# Designing a nanobody against an addiction module antidote protein

The target is an addiction module antidote protein from Nostocales, or possibly one domain of it: MKNTSMMGRSAFFLEALRNVVEARFGMTHFAEKTGLNRQNLYRALSSEGNPELRTISLVLHNLGYRLSIQPIRAVSSN

The starting nanobody, numbered sequentially along its chain, is: QVQLVESGGGSVQAGGSLRLSCAASGSDFSIYIIGWYRQAPGKQRELVAAISSSGRIAYADFVKGRFTISRDNAKNTVYLQMNSLKPEDTAVYYCKAAALSSGSELSLLDYWGQGTQVTVSS

Folding the sequences together gives this model.
Amino acid sequence: MKNTSMMGRSAFFLEALRNVVEARFGMTHFAEKTGLNRQNLYRALSSEGNPELRTISLVLHNLGYRLSIQPIRAVSSN
Amino acid sequence: QVQLVESGGGSVQAGGSLRLSCAASGSDFSIYIIGWYRQAPGKQRELVAAISSSGRIAYADFVKGRFTISRDNAKNTVYLQMNSLKPEDTAVYYCKAAALSSGSELSLLDYWGQGTQVTVSS
């Protein structure tokens, strides 16, 4: 079975993360705070973006979060 | 929490048009990424079209030129205009809303409508 979603969960995640950054800081302020380029942030946090993991970690850290790794749960009906 | 109600489904002849609506209530609609999905009997649910909170749009390849997604944030509604309908478009069409929620952990949450039936006869 082929999964051909044009906007998969990672693309949704990046757009949603952009919305949180915009709401909490605004992208201009966030870029200044982190020393990142504003245009690159917009591109990275978009459905078409492919940011490096360290970029995602930095963004999350500034929101008060860190990445955590959990085991993949078995497929279940519960 | 957002609640989604689809409407506008029905039966049409091939070549006809339908306009689906997805009305959202319960929270700030402007932060959600909205998608239309469809599921035909015996097939997996598939993305038809999506529109981001910033207005960026994506369509599945099979849609090109026939369907148009749009959003009206003032009415908390997303539309799918379906033209040049074919029998293979027959399916239940679902609206989905996705957003990050925050708290003790950051979660990508999906909210689904109940679906609306589209039937296209030859």

Every structure and effect on binding described here is a computed estimate, not a measurement.

## Leucine in place of Ile31, threonine in place of Arg56

What happens when the binder takes leucine at 31 in CDR1 and threonine at 56 in CDR2? Predicted affinity is about the same, so the starting design remains the reference, the best design so far. Neither has a reliable placement on the target, so the lost positive charge cannot be tied to any contact.

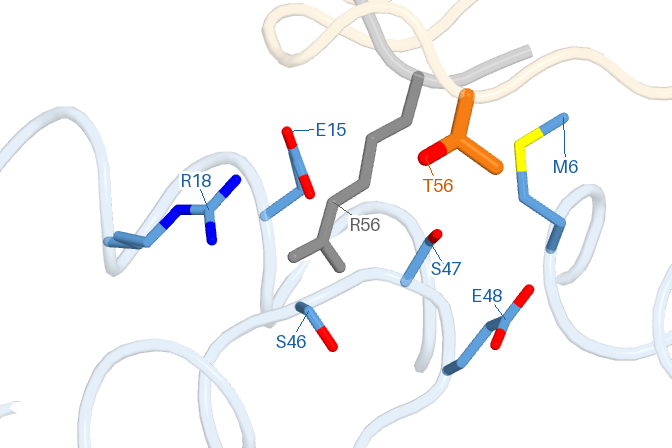
Threonine (new, orange) in place of Arg56 (old, gray), with target residues in blue, including Glu15, Ser47 and Glu48. Only one of the repeated predictions is pictured each time, with dashes for its possible hydrogen bonds; only those that persist from model to model count as bonds in the text.

## Threonine in place of Gly103

How does CDR3 respond to threonine at 103? The variant is predicted to bind more weakly and is set aside. Its pose is uncertain, but a branched side chain may restrict backbone shapes that glycine allows.

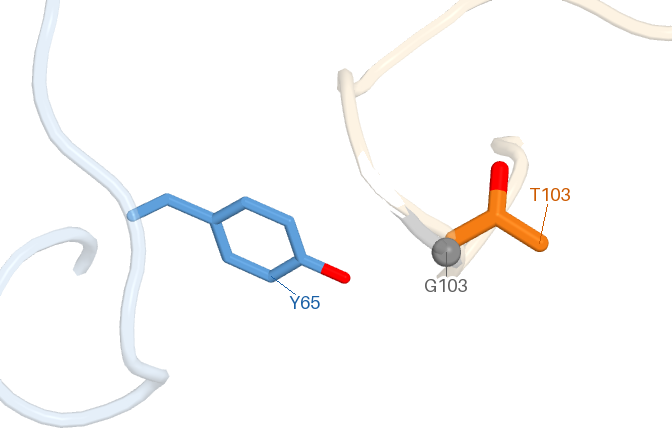
Threonine in place of Gly103, with the target's Tyr65.

## Alanine in place of Ser54, serine in place of Gly103

What about serine at 103, together with alanine at 54 in CDR2? The pair is expected to reduce affinity and is dropped. One change adds a side chain and the other removes a hydroxyl, and no dependable contacts show which matters.

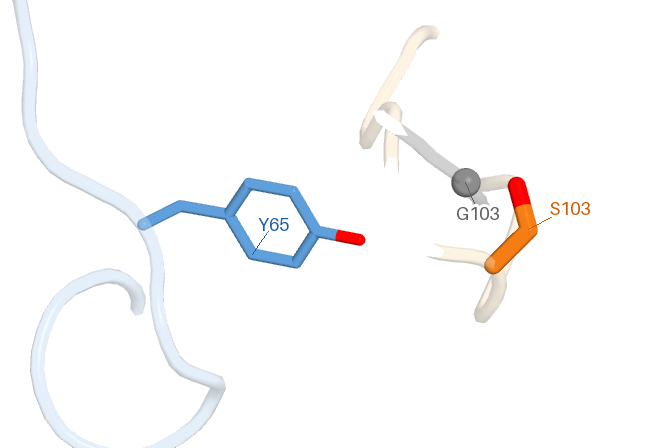
Serine in place of Gly103, with the target's Tyr65.

## Serine in place of Asp28

What does serine do at 28 in CDR1? The variant ranks about level with the reference, which stays. The binding position is still unresolved, and this negative charge seems to matter little here.

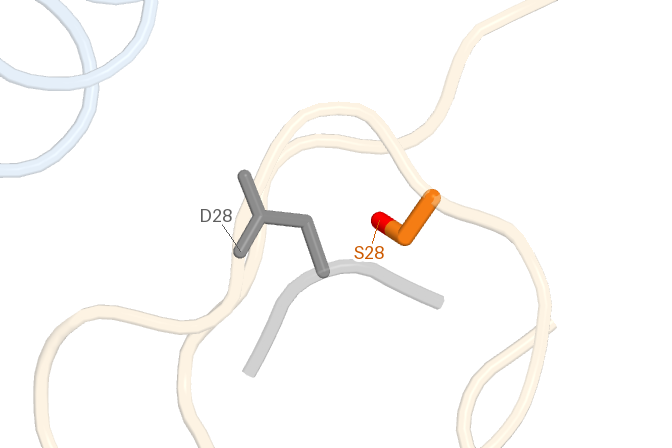
Serine in place of Asp28, with the old binder laid onto the new pose and no target residue close enough to draw.

## Leucine in place of Ile31, asparagine in place of Ser102

How does leucine at 31 fare alongside asparagine at 102 in CDR3? Predicted affinity hardly moves, and neither change is kept. Each preserves its residue's character, one hydrophobic and one polar, and the pose remains unsettled.

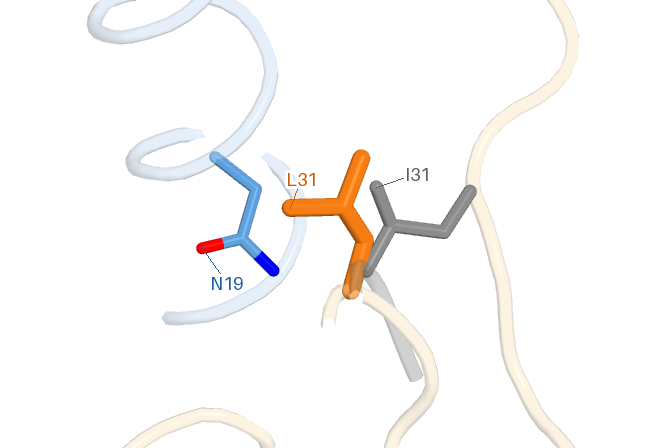
Leucine in place of Ile31, with the target's Asn19.

## Glutamate in place of Ala58, isoleucine in place of Leu108

What follows from glutamate at 58 in CDR2 and isoleucine at 108 in CDR3? The variant is predicted to bind about as tightly as the reference, which stands. Neither the new charge nor the shifted branch has a contact that can be trusted.

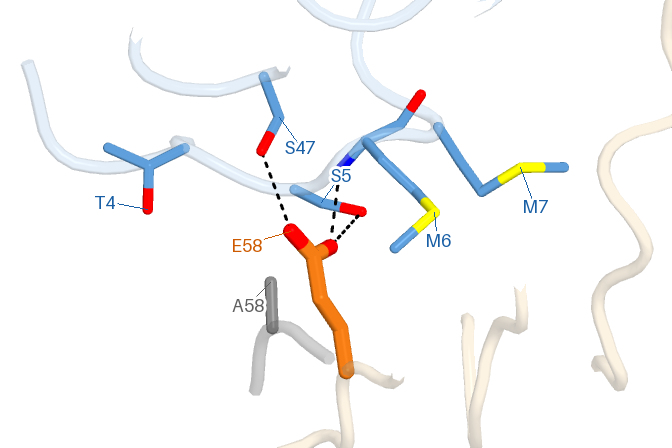
Glutamate in place of Ala58, with the target's Thr4, Ser5, Met6, Met7 and Ser47.

## Methionine in place of Ile34

What is the effect of methionine at 34 in CDR1? It leaves predicted affinity essentially unchanged and is not adopted. The placement stays doubtful. This position usually faces a nanobody's core, where flexible methionine may fill the space adequately.

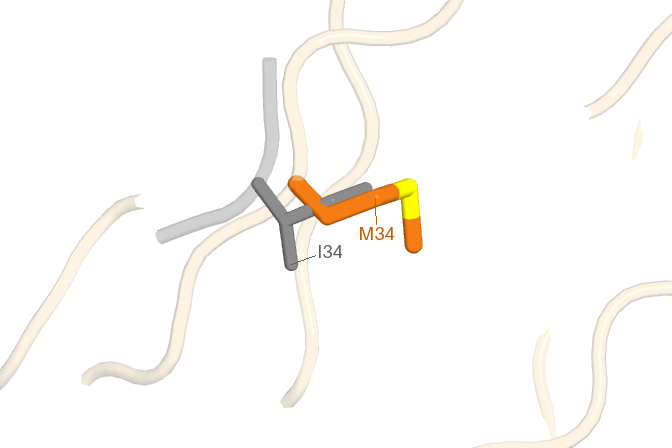
Methionine in place of Ile34, with no target residue close enough to draw.

## Aspartate in place of Ser53, serine in place of Gly103

Where does the design stand with aspartate at 53 in CDR2 and serine at 103? It ranks worse, and both changes are discarded. There is no firm pose to explain this. Every replacement of Gly103 so far has come with a decline, though only threonine was tried alone.

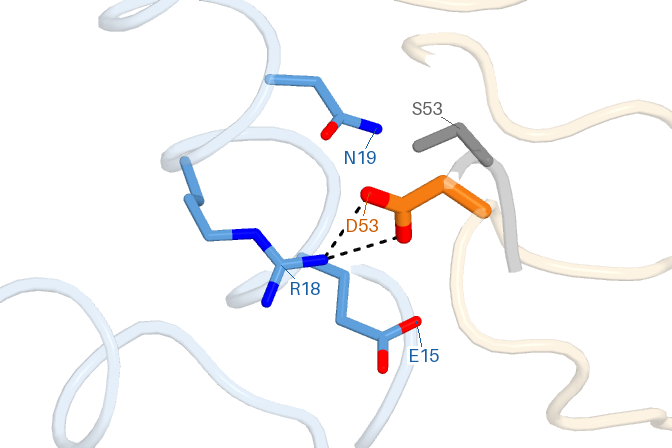
Aspartate in place of Ser53, with the target's Glu15, Arg18 and Asn19.

## Asparagine in place of Ser104, proline in place of Leu108

How does CDR3 take asparagine at 104 and proline at 108? Together they are predicted to diminish binding, so the reference holds. Proline constrains the backbone and could reshape the loop, but the pose is unreliable and the two effects cannot be separated.

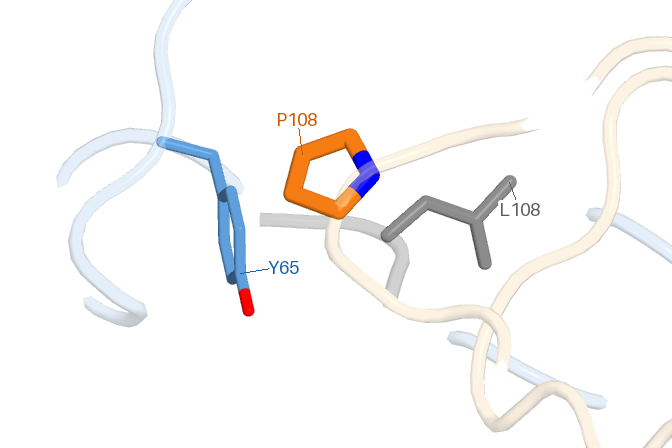
Proline in place of Leu108, with the old binder laid onto the new pose and the target's Tyr65 drawn.

## Aspartate in place of Glu105, phenylalanine in place of Leu106

What comes of a shorter acid at 105 and an aromatic ring at 106, both in CDR3? Predicted affinity is lower, and the pair is left behind. With the placement uncertain, contacts offer no explanation.

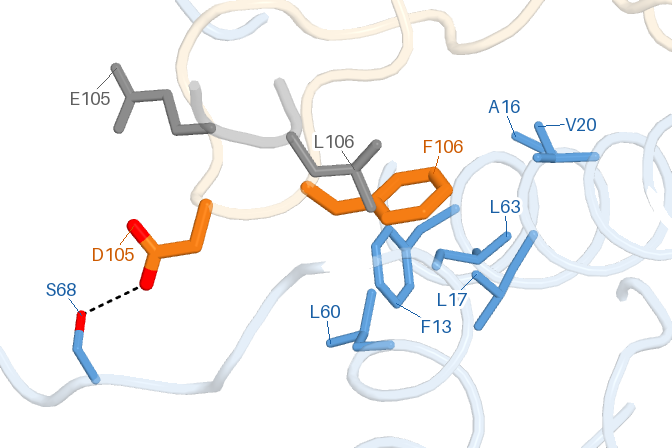
Aspartate and phenylalanine in place of Glu105 and Leu106, with target residues including Phe13, Ala16, Val20 and Leu60.

## Isoleucine in place of Leu106

And isoleucine alone at 106? This variant is predicted to bind more weakly and is not retained. No pose is secure, but since the two side chains are isomers, leucine's shape probably matters as well as its hydrophobicity.

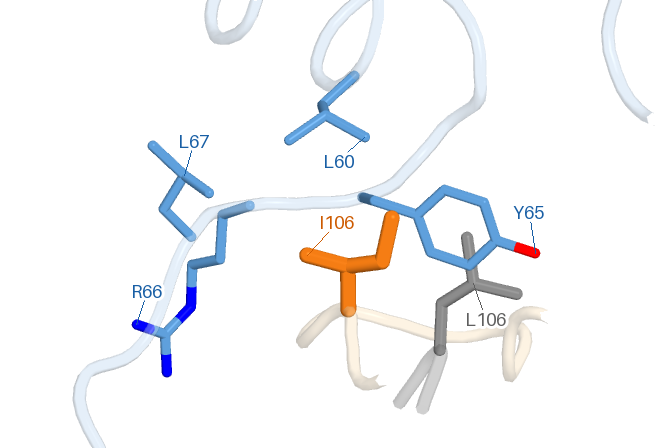
Isoleucine in place of Leu106, with the old binder laid onto the new pose and the target's Leu60, Tyr65, Arg66 and Leu67 drawn.

## Alanine in place of Ile33, arginine in place of Ser104

What results from alanine at 33 in CDR1 and arginine at 104 in CDR3? The pair is expected to enhance affinity, and this variant becomes the reference. A credible pose now emerges, with Ala33 resting against the target's helical Phe12 and Arg104 just brushing its Tyr65. The smaller residue may make room for the phenylalanine ring, although neither change is tested alone.

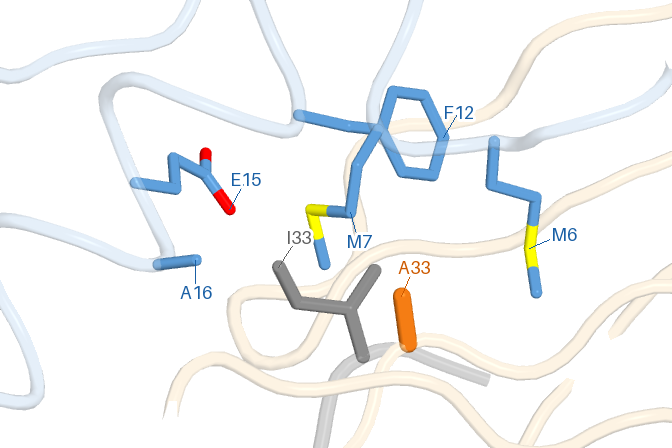
Alanine in place of Ile33, with the target's Met6, Met7, Phe12, Glu15 and Ala16.

## Threonine in place of Leu108

How does the new reference respond to threonine at 108 in CDR3? Predicted affinity is far lower, so leucine stays. Leu108 lies against the target's Met7, whereas the variant loses its reliable pose. Smaller, polar threonine probably cannot supply that hydrophobic contact.

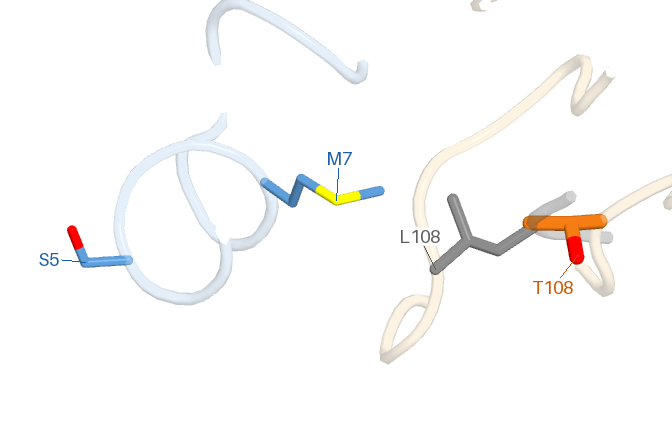
Threonine in place of Leu108, with the target's Ser5 and Met7.

## Valine in place of Ile34

What does valine do at 34 in CDR1? It is predicted to diminish binding and is dropped. Ile34 only grazes the target's Met6, yet with valine the placement becomes uncertain. Since methionine was tolerated in the starting design, the position may need enough bulk to support the loop.

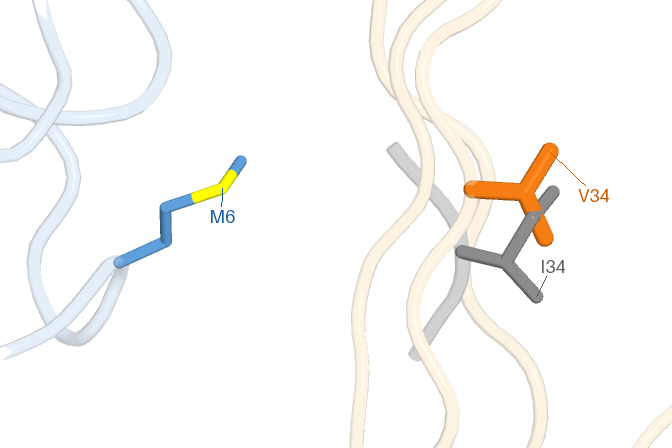
Valine in place of Ile34, with the target's Met6.

## Arginine in place of Ser54, glutamate in place of Ala98

What happens with arginine at 54 in CDR2 and glutamate at 98 in CDR3? The variant is predicted to bind far more tightly and takes over as the reference.

Ser54 makes a hydrogen bond to the target's Glu15. Arg54 bonds to that residue through the backbone, lies along Glu15 and Arg18, and adds a hydrogen bond to Asn19. Its length seems to suit this helix face, despite the like charge of Arg18 nearby.

Ala98 scarcely reaches the target's Met6 and Met7. Glu98 presses against Ser5 and Met6, and hydrogen-bonds to Ser5 and to the backbone of both methionines. A carboxylate is a natural partner for the exposed backbone amides where a helical stretch begins. Meanwhile the binder's Ala33 gains contact with Met6, and its Lys96 loses it. Either change, or both, could account for the gain.

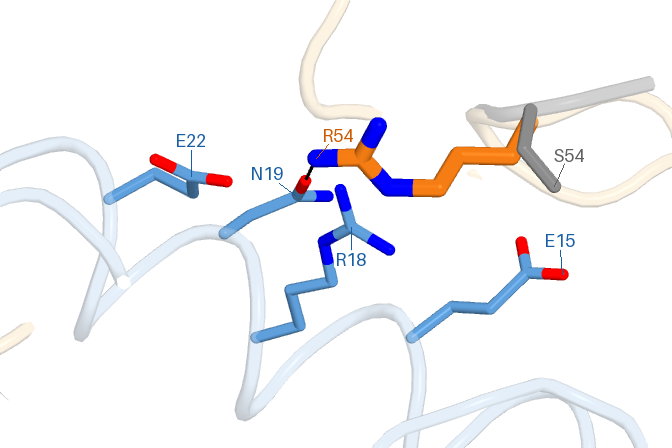
Arginine in place of Ser54, with the target's Glu15, Arg18, Asn19 and Glu22.

## Histidine in place of Arg56

How does histidine fare at 56 in CDR2? It is predicted to boost binding, and the change is carried forward. Arg56 touches the target's Ser47 and forms a salt bridge with Glu48. His56 gives up the bridge, keeps Ser47, and settles against Ala11 and Phe12. The ring's packing plausibly outweighs the ion pair. Threonine, which has no ring, brought no gain earlier, though with a second change and no settled pose.

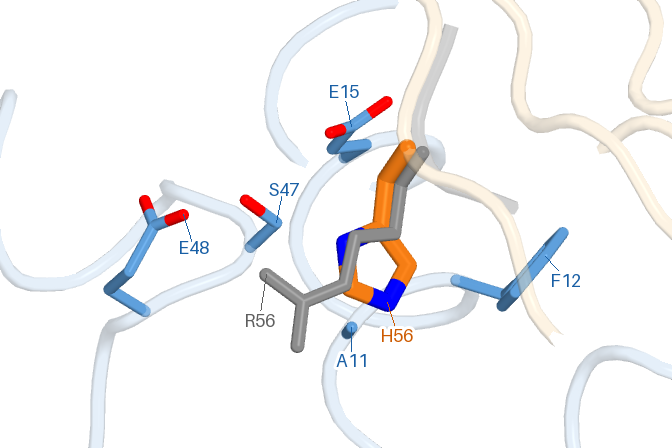
Histidine in place of Arg56, with the target's Ala11, Phe12, Glu15, Ser47 and Glu48.

## Threonine in place of Ile57, glutamate in place of Ala58

What do threonine at 57 and glutamate at 58 do in CDR2? Predicted affinity is about the same, and the reference stays. Neither residue at 57 keeps a steady contact with the target. Ala58 sits against the target's Arg9 and Phe12, while Glu58 retains Phe12 and forms a salt bridge with Arg9. The bridge may only repay the cost of drawing the charges out of water.

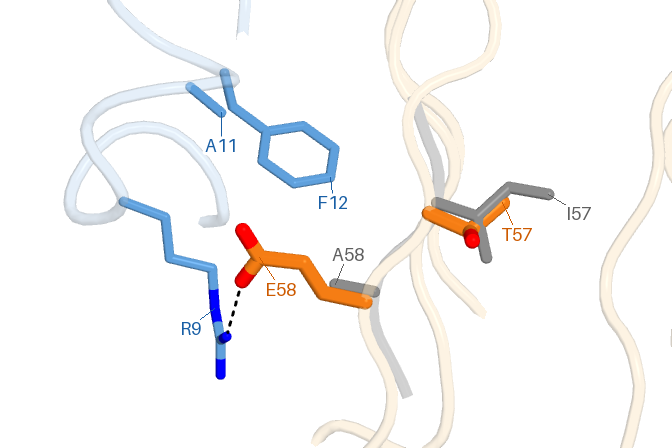
Threonine and glutamate in place of Ile57 and Ala58, with the target's Arg9, Ala11 and Phe12.

## What this target wants from a binder

The best design carries Ala33, Arg54, His56, Glu98 and Arg104. It ranks far better than the start and has a confidently predicted interface.

Its sequence is: QVQLVESGGGSVQAGGSLRLSCAASGSDFSIYAIGWYRQAPGKQRELVAAISSRGHIAYADFVKGRFTISRDNAKNTVYLQMNSLKPEDTAVYYCKAEALSSGRELSLLDYWGQGTQVTVSS

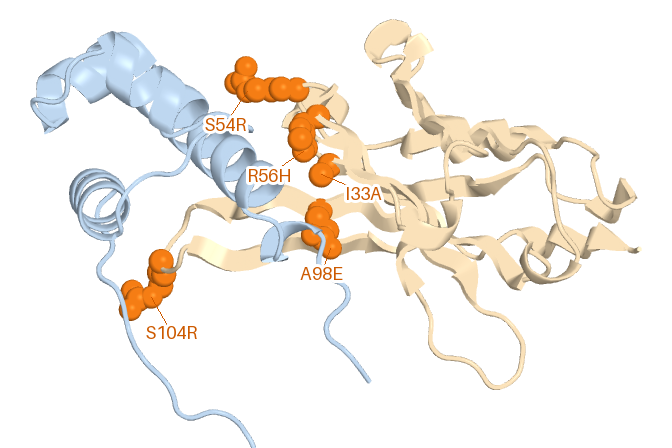
The whole final complex, with the target pale blue, the binder pale orange and side chains that differ from the start as orange spheres.

The predictions favor small residues and a compact ring around the target's Phe12. The binder's Ala33, Ala50, Ser52, His56 and Ala58 all meet it, and Ala33 and Ala50 also cover Met6.

They favor hydrogen-bonding groups on either side. The binder's Glu98 engages Ser5 and the backbone of Met6 and Met7, while framework Tyr37 bonds to the backbone of Thr4. Along the target's helix, the binder's Ser52, Ser53 and long Arg54 serve Glu15 and Asn19.

In CDR3 they favor leucines and a glycine. Leu100 lies on the target's Phe13 and Ala16, Leu106 on Val20 and Tyr65, and Gly103 makes a backbone hydrogen bond to Tyr65, which Ser102 also touches.

The predictions argue against a side chain at 103, isoleucine at 106, valine at 34 and especially threonine at 108, although neither Ile34 nor Leu108 is among the final design's main contacts. Salt bridges to the target's Glu48 or Arg9 appear optional, with close packing and well-placed hydrogen bonds the likelier route to higher predicted affinity.